User: How does this 66-residue minibinder sit on its target, a phage tail tube protein from Enterobacterales?

Target: MAGSNLQYQGKAFVRVNGQEYPTLDGATFTIGGQQRSPVIGYKVYGFKETPLQATVQATFPNHATLSLADINGMVDVTIIFETDIGSRFLLSRAWNTGQSTLSGGGDISTTFEATEAQAL

Starting binder: SSPEEEELKYELVSETLDEFGEAAFAEIGRFPVDFLRRVGASDEQVRAMVEMRQRLLERWRARKAQ

Computed backbone of the complex, before any changes:
Amino acid sequence: MAGSNLQYQGKAFVRVNGQEYPTLDGATFTIGGQQRSPVIGYKVYGFKETPLQATVQATFPNHATLSLADINGMVDVTIIFETDIGSRFLLSRAWNTGQSTLSGGGDISTTFEATEAQAL
Amino acid sequence: SSPEEEELKYELVSETLDEFGEAAFAEIGRFPVDFLRRVGASDEQVRAMVEMRQRLLERWRARKAQ
């Protein structure tokens, strides 16, 4: 299957505390949208639309200045995602999911989410 | 958006314009429009993005004209 219509490849740049940390190439970006779900509680009353978060999957080099704990603790950061063709998206007030993993090469793979992304 | 976010948007747009020029910036701008339409953005959302890009381009032009 060709790739998802909602997923792009590129590179992410994470801005936090006045510093910018680039990720390795091959990051992916998925823009959020609306999806329908039943309203569930004391009974099913119909459908509501819920936003689907914008998501960035990226890998940081394992790096003396940015630890696994630092990455997992990122909860109000700005992400710039640059696609392979040079288009940029801005994710404001993004947060780390808290489940970063150390790869065999020492790199740290992680996921950020945001309520929306703005195309520039 | 916040004033800080607007300045970041301007910084990013300015970098593209400084590096590639206006013609390339305009051509790249077709990609976000096509993308927004594919994900179901409203005509109003597309217009807002186009207006934002134009506003920041005009700000960049004004700086370059000094």

Reply: The structures are models, so read every effect on binding as a prediction. Three binder helices meet the target's strands and loops. On helix 1, L8, K9 and L12 cover target I80, L90 and L120, while E5 hydrogen-bonds to target S92 and Q118. Binder E11 and E15 form salt bridges with target R15 and R88, respectively.

On helix 2, F31, F35 and V39 lie across target L6, Y8, I31, I85 and F89, and P32 meets target A119. From helix 3, M52 and R53 reach the target's last residue, L120.

User: What does R53Y do?

Reply: It is predicted to be deleterious. Arginine rests against target L120 and hydrogen-bonds to its backbone, whereas the tyrosine variant has no reliable placement. A rigid ring may be unable to reproduce that interaction. The starting design remains the parent, the best so far, which is replaced only when a variant beats it.

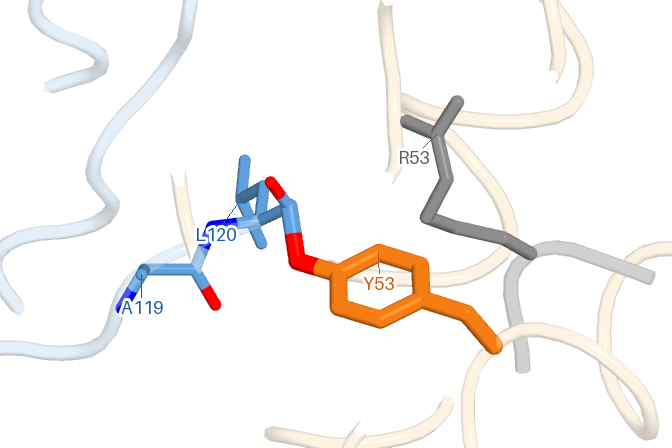
R53Y near target A119 and L120, with the old side chain gray, the new one orange and target residues blue. Only one of the repeated predictions is pictured each time, with dashes for its possible hydrogen bonds; some don't hold up in repeat predictions, and the text doesn't count them.

User: And R53L?

Reply: This variant is a poorer predicted binder, and its position is uncertain. Leucine's side chain cannot donate a hydrogen bond, which suggests that hydrophobic contact with target L120 is not enough.

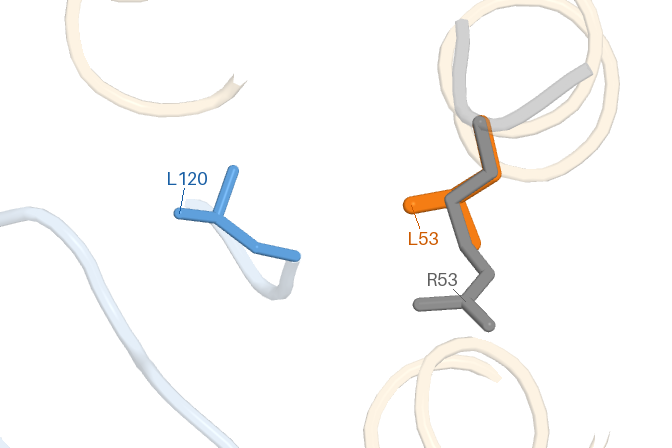
R53L overlaid on the parent's pose, beside target L120.

User: How does V39T fare?

Reply: It is predicted to be neutral and is not kept. Threonine swaps a methyl for a hydroxyl, retaining contact with target I31 but losing target L6, apparently at little cost.

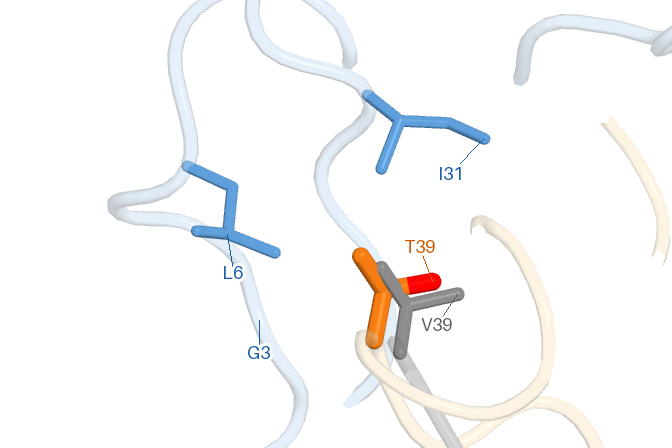
V39T with target G3, L6 and I31.

User: What about P32L?

Reply: The modelled interface improves greatly. Proline reaches only target A119, while leucine also lies against target F89. The larger side chain probably buries more hydrophobic surface, and removing proline may also steady helix 2. This variant becomes the parent.

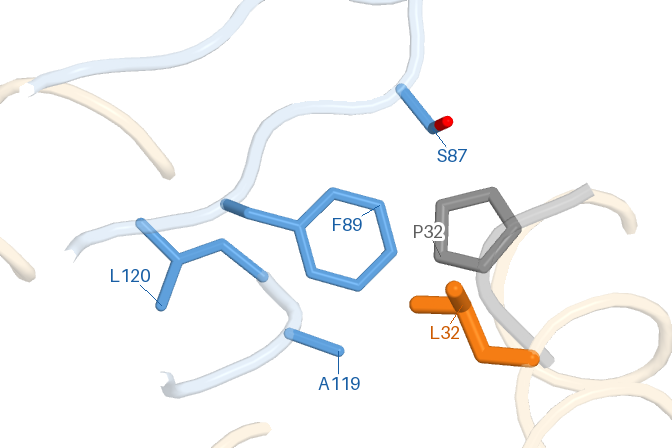
P32L among target S87, F89, A119 and L120.

User: What happens with L8Y?

Reply: It is predicted to destabilize the complex severely. Leucine on helix 1 sits against target L90, but with tyrosine no dependable binding mode emerges. The ring may be too bulky for that spot on the target's strands.

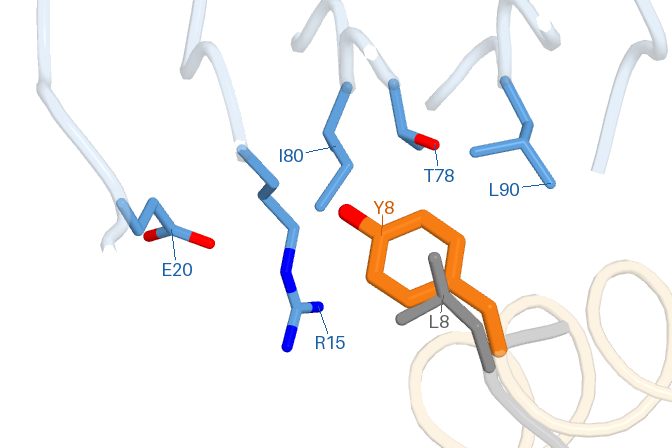
L8Y overlaid on the parent's pose, near target R15, T78, I80 and L90.

User: Suppose E5D, K9L, V39Q and Q45E come together?

Reply: The variant is far inferior by the score and cannot be placed reliably. In the parent, binder E5 and K9 hydrogen-bond to target Q118, binder Q45 bonds to the backbone of target T50, and binder V39 meets hydrophobic loop residues. Each mutation could disturb one of these contacts, so none can be singled out.

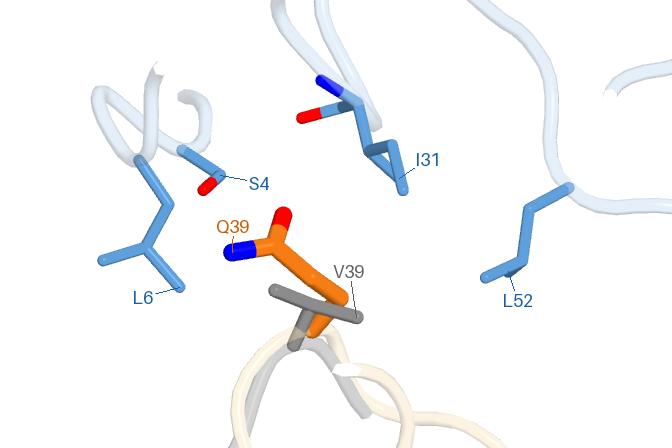
V39Q overlaid on the parent's pose, near target L6, I31 and L52.

User: And F31L, Q45I, M49V and R53V?

Reply: Together they are predicted to be strongly deleterious, leaving the pose unresolved. They remove the ring lying on target Y8 and I85, the side chains bonding to the backbone of target T50 and L120, and a methionine that grazes target A119. The earlier variants make losing binder R53 a suspect, but the effects are not separated.

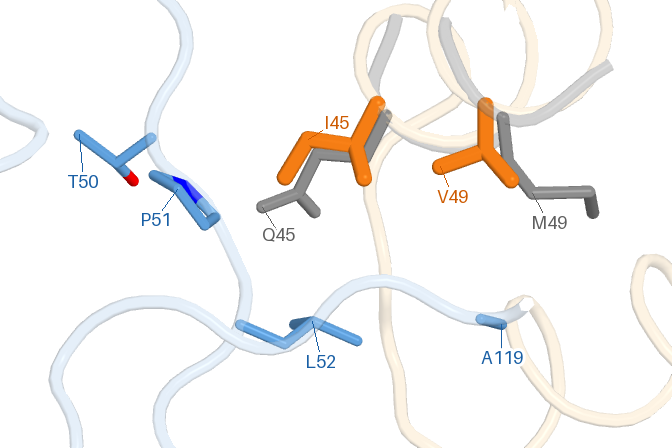
Q45I and M49V overlaid on the parent's pose, near target T50, L52 and A119.

User: What of L12Y, L36M, A41V and Q45N?

Reply: The modelled interface deteriorates sharply, with no trustworthy arrangement. In the parent, L12 nestles among target I80, R88 and L120, binder L36 and A41 only brush target L52, and binder Q45 bonds to target T50. Tyrosine might crowd its site, or asparagine fall short of its partner, though any of the four could contribute.

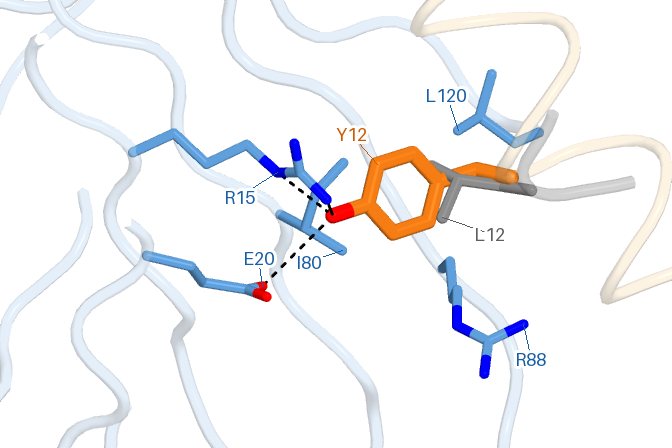
L12Y with target R15, I80, R88 and L120.

User: How does E5W compare with the parent?

Reply: It is inferior by the score. Tryptophan lies against target T78 and S92 but gives up glutamate's hydrogen bonds to target S92 and Q118. Those bonds seem to be worth more than the new packing, even with an added salt bridge from binder E19 to target R88.

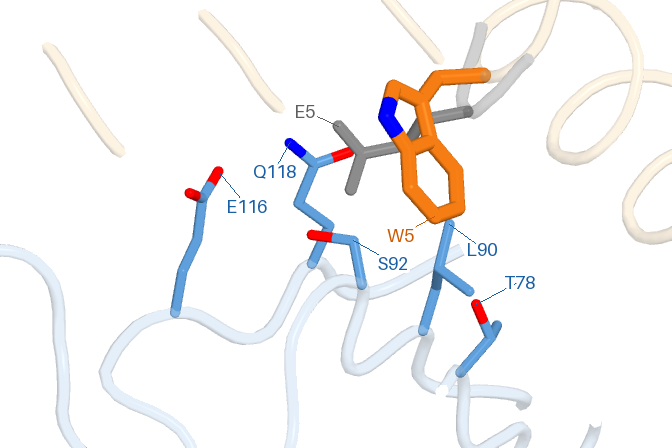
E5W with target T78, S92, E116 and Q118.

User: What does E44R do?

Reply: The modelled interface holds about level, so the parent stays. This helix 3 glutamate leans on target F47, while arginine finds no lasting partner, suggesting that the contact is dispensable.

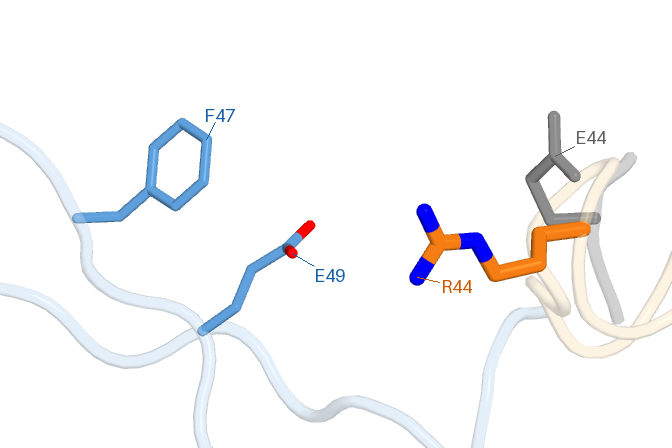
E44R near target F47 and E49.

User: And E5P, L8A, E15R and F31Y together?

Reply: They give a much poorer predicted binder, with no settled pose. Proline removes the hydrogen bonds to target S92 and Q118, alanine offers less surface to target L90, and arginine puts a like charge opposite target R88. Tyrosine adds a hydroxyl near target Y8 and I85. How the damage divides among them is unknown.

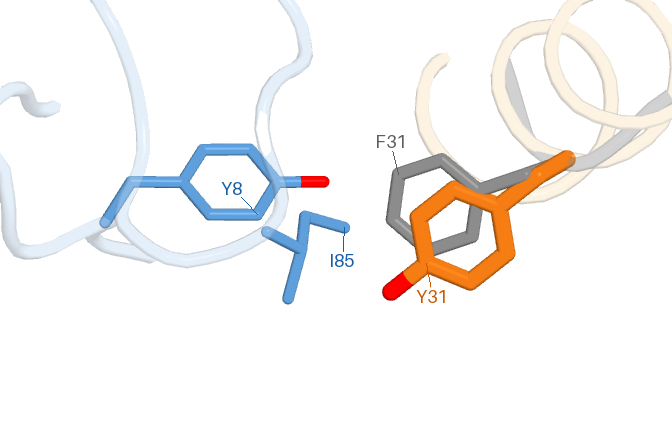
F31Y overlaid on the parent's pose, beside target Y8 and I85.

User: What about K9Q, T16E, V39Y and M52Y?

Reply: This set is predicted to destabilize the complex greatly, and its geometry is uncertain. In the parent, K9 and M52 both contact target L120, binder T16 hydrogen-bonds to target R88, and binder V39 meets target L6 and I31. Crowding by the tyrosines and altered polar contacts are both plausible causes.

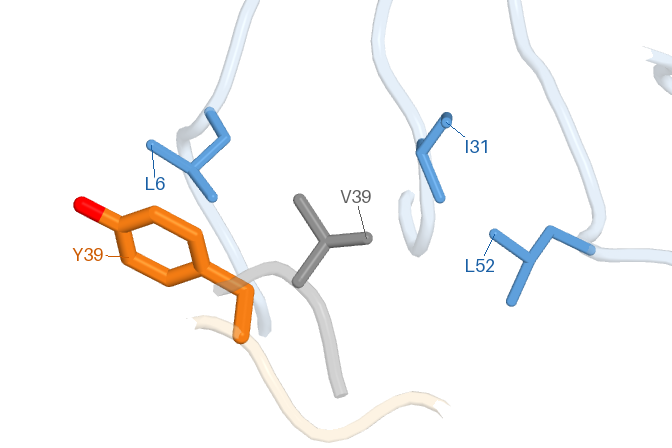
V39Y overlaid on the parent's pose, near target L6, I31 and L52.

User: How does E5V fare?

Reply: The modelled interface deteriorates. Valine only skims target L90 and S92, although binder L8 gains contact with target I80. As with tryptophan, losing the hydrogen bonds appears to outweigh any relief from repulsion by nearby target E116.

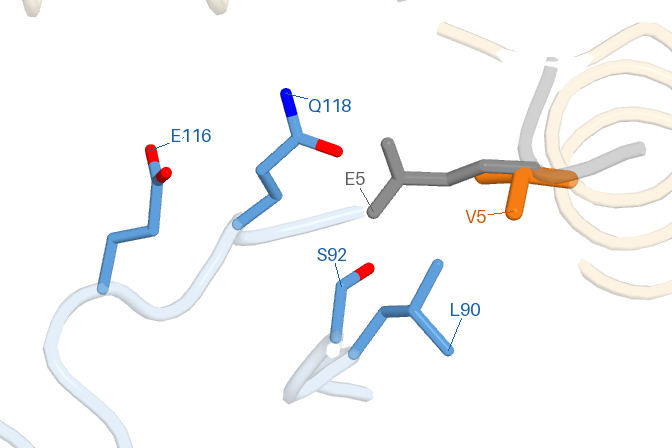
E5V with target L90, S92, E116 and Q118.

User: And L12V?

Reply: It is predicted to be neutral, and leucine stays. The smaller valine still reaches target I80, R88 and L120, which probably explains the tolerance. Binder E19 replaces E15 in the salt bridge with target R88, and binder L8 picks up target T78.

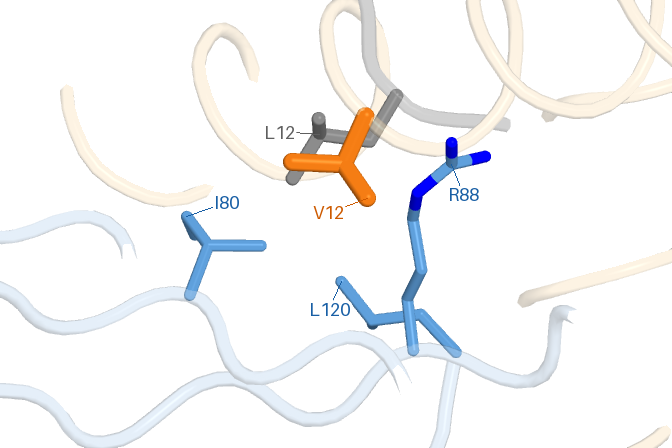
L12V among target I80, R88 and L120.

User: What happens with V39A?

Reply: It is predicted to be beneficial, giving a new parent. Alanine keeps contact with target L6 and loses target I31, so extra packing does not explain the gain. It may fit more easily or favor helix 2 more than the beta-branched valine and threonine do.

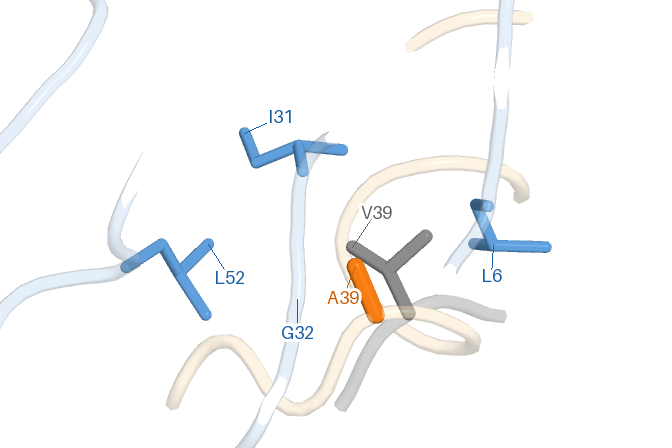
V39A with target L6, I31 and L52.

User: What does R53K do?

Reply: It makes a far poorer predicted binder. Lysine preserves both the packing and the backbone hydrogen bond with target L120, while binder F20 loses contact with target G86. These contacts hardly explain so large a drop, but positive charge alone seems insufficient here.

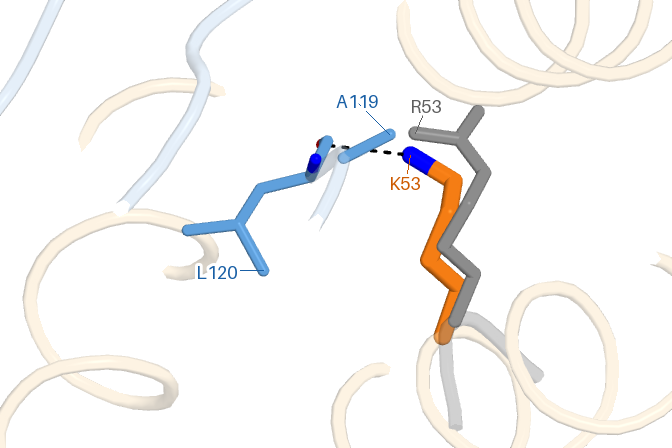
R53K beside target A119 and L120.

User: And T16E on its own?

Reply: The modelled interface deteriorates greatly. Threonine's hydrogen bond from helix 1 to target R88 disappears, and glutamate, which might have paired with that arginine, merely grazes target L120. The binder shifts: its L12, F20 and F31 lose target L120, G86 and Y8, respectively. New contacts with target R15, S87 and I85 apparently fail to compensate.

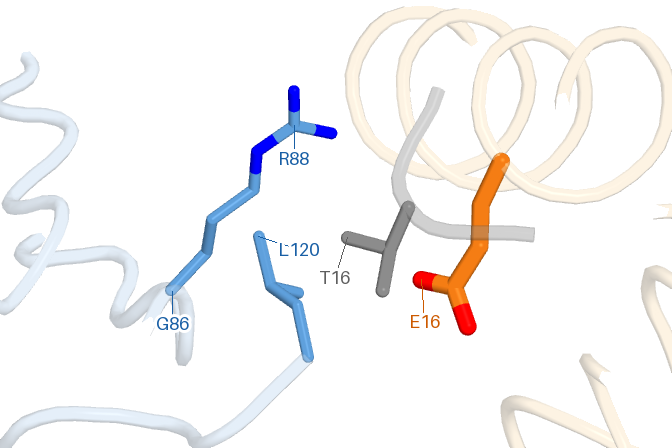
T16E with target G86, R88 and L120.

User: How about A24G?

Reply: It is about equal by the score and is not adopted. Neither residue at this helix 2 position has a lasting target contact, and a salt bridge gained between binder E11 and target R15 brings no clear advantage.

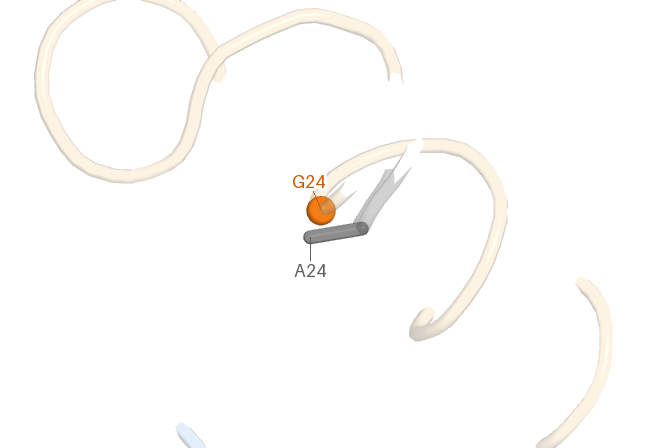
A24G, with no target residue close enough to draw.

User: What do E19K, A24G, D43E and L56K do together?

Reply: They are predicted to stabilize the complex, and all are kept. Binder E19 pairs with target R88 but also lies near the negative target E82. Lysine gives up that bridge and lightly touches E82, perhaps relieving repulsion. The other three positions make no persistent target contact before or after. The gain comes despite lost contacts from binder E5, T16 and R38 to target L90, R88 and L6, respectively. A24G alone is neutral, and the remaining mutations are not isolated, so none earns the credit.

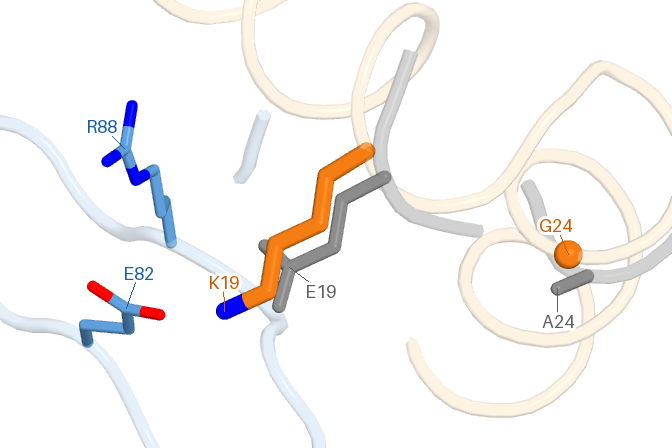
E19K and A24G, with target E82 and R88.

User: Which design is best overall?

Reply: That variant, which carries E19K, A24G, P32L, V39A, D43E and L56K. It is a far better predicted binder than the start, with a confidently modelled interface.

Final binder: SSPEEEELKYELVSETLDKFGEAGFAEIGRFLVDFLRRAGASEEQVRAMVEMRQRKLERWRARKAQ

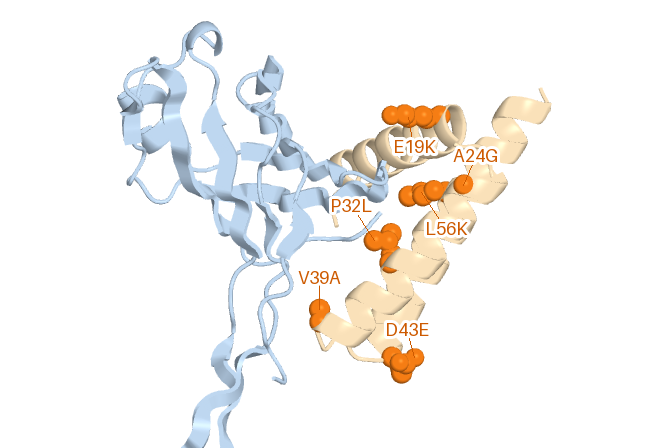
The final complex, with the target pale blue, the binder pale orange and side chains that differ from the start as orange spheres.

User: What does this target want from a binder?

Reply: The predictions favor hydrophobic packing bordered by specific polar contacts. The clearest gain comes from leucine at binder position 32, against target F89 and A119. Binder F31 and F35 cover the patch around target Y8, though neither is mutated alone. On the binder, position 8 prefers leucine to tyrosine, 12 accepts leucine or valine, and 39 does best with a small alanine.

Among polar residues, the predictions favor binder E5 facing target S92 and Q118, and binder R53 at target L120. Binder K9 and E15 keep their bonds to target Q118 and R88, and a lysine near target E82 may help.

The mutations to avoid are hydrophobic replacements of binder E5, glutamate at binder position 16, and substitutions of binder R53, even by lysine.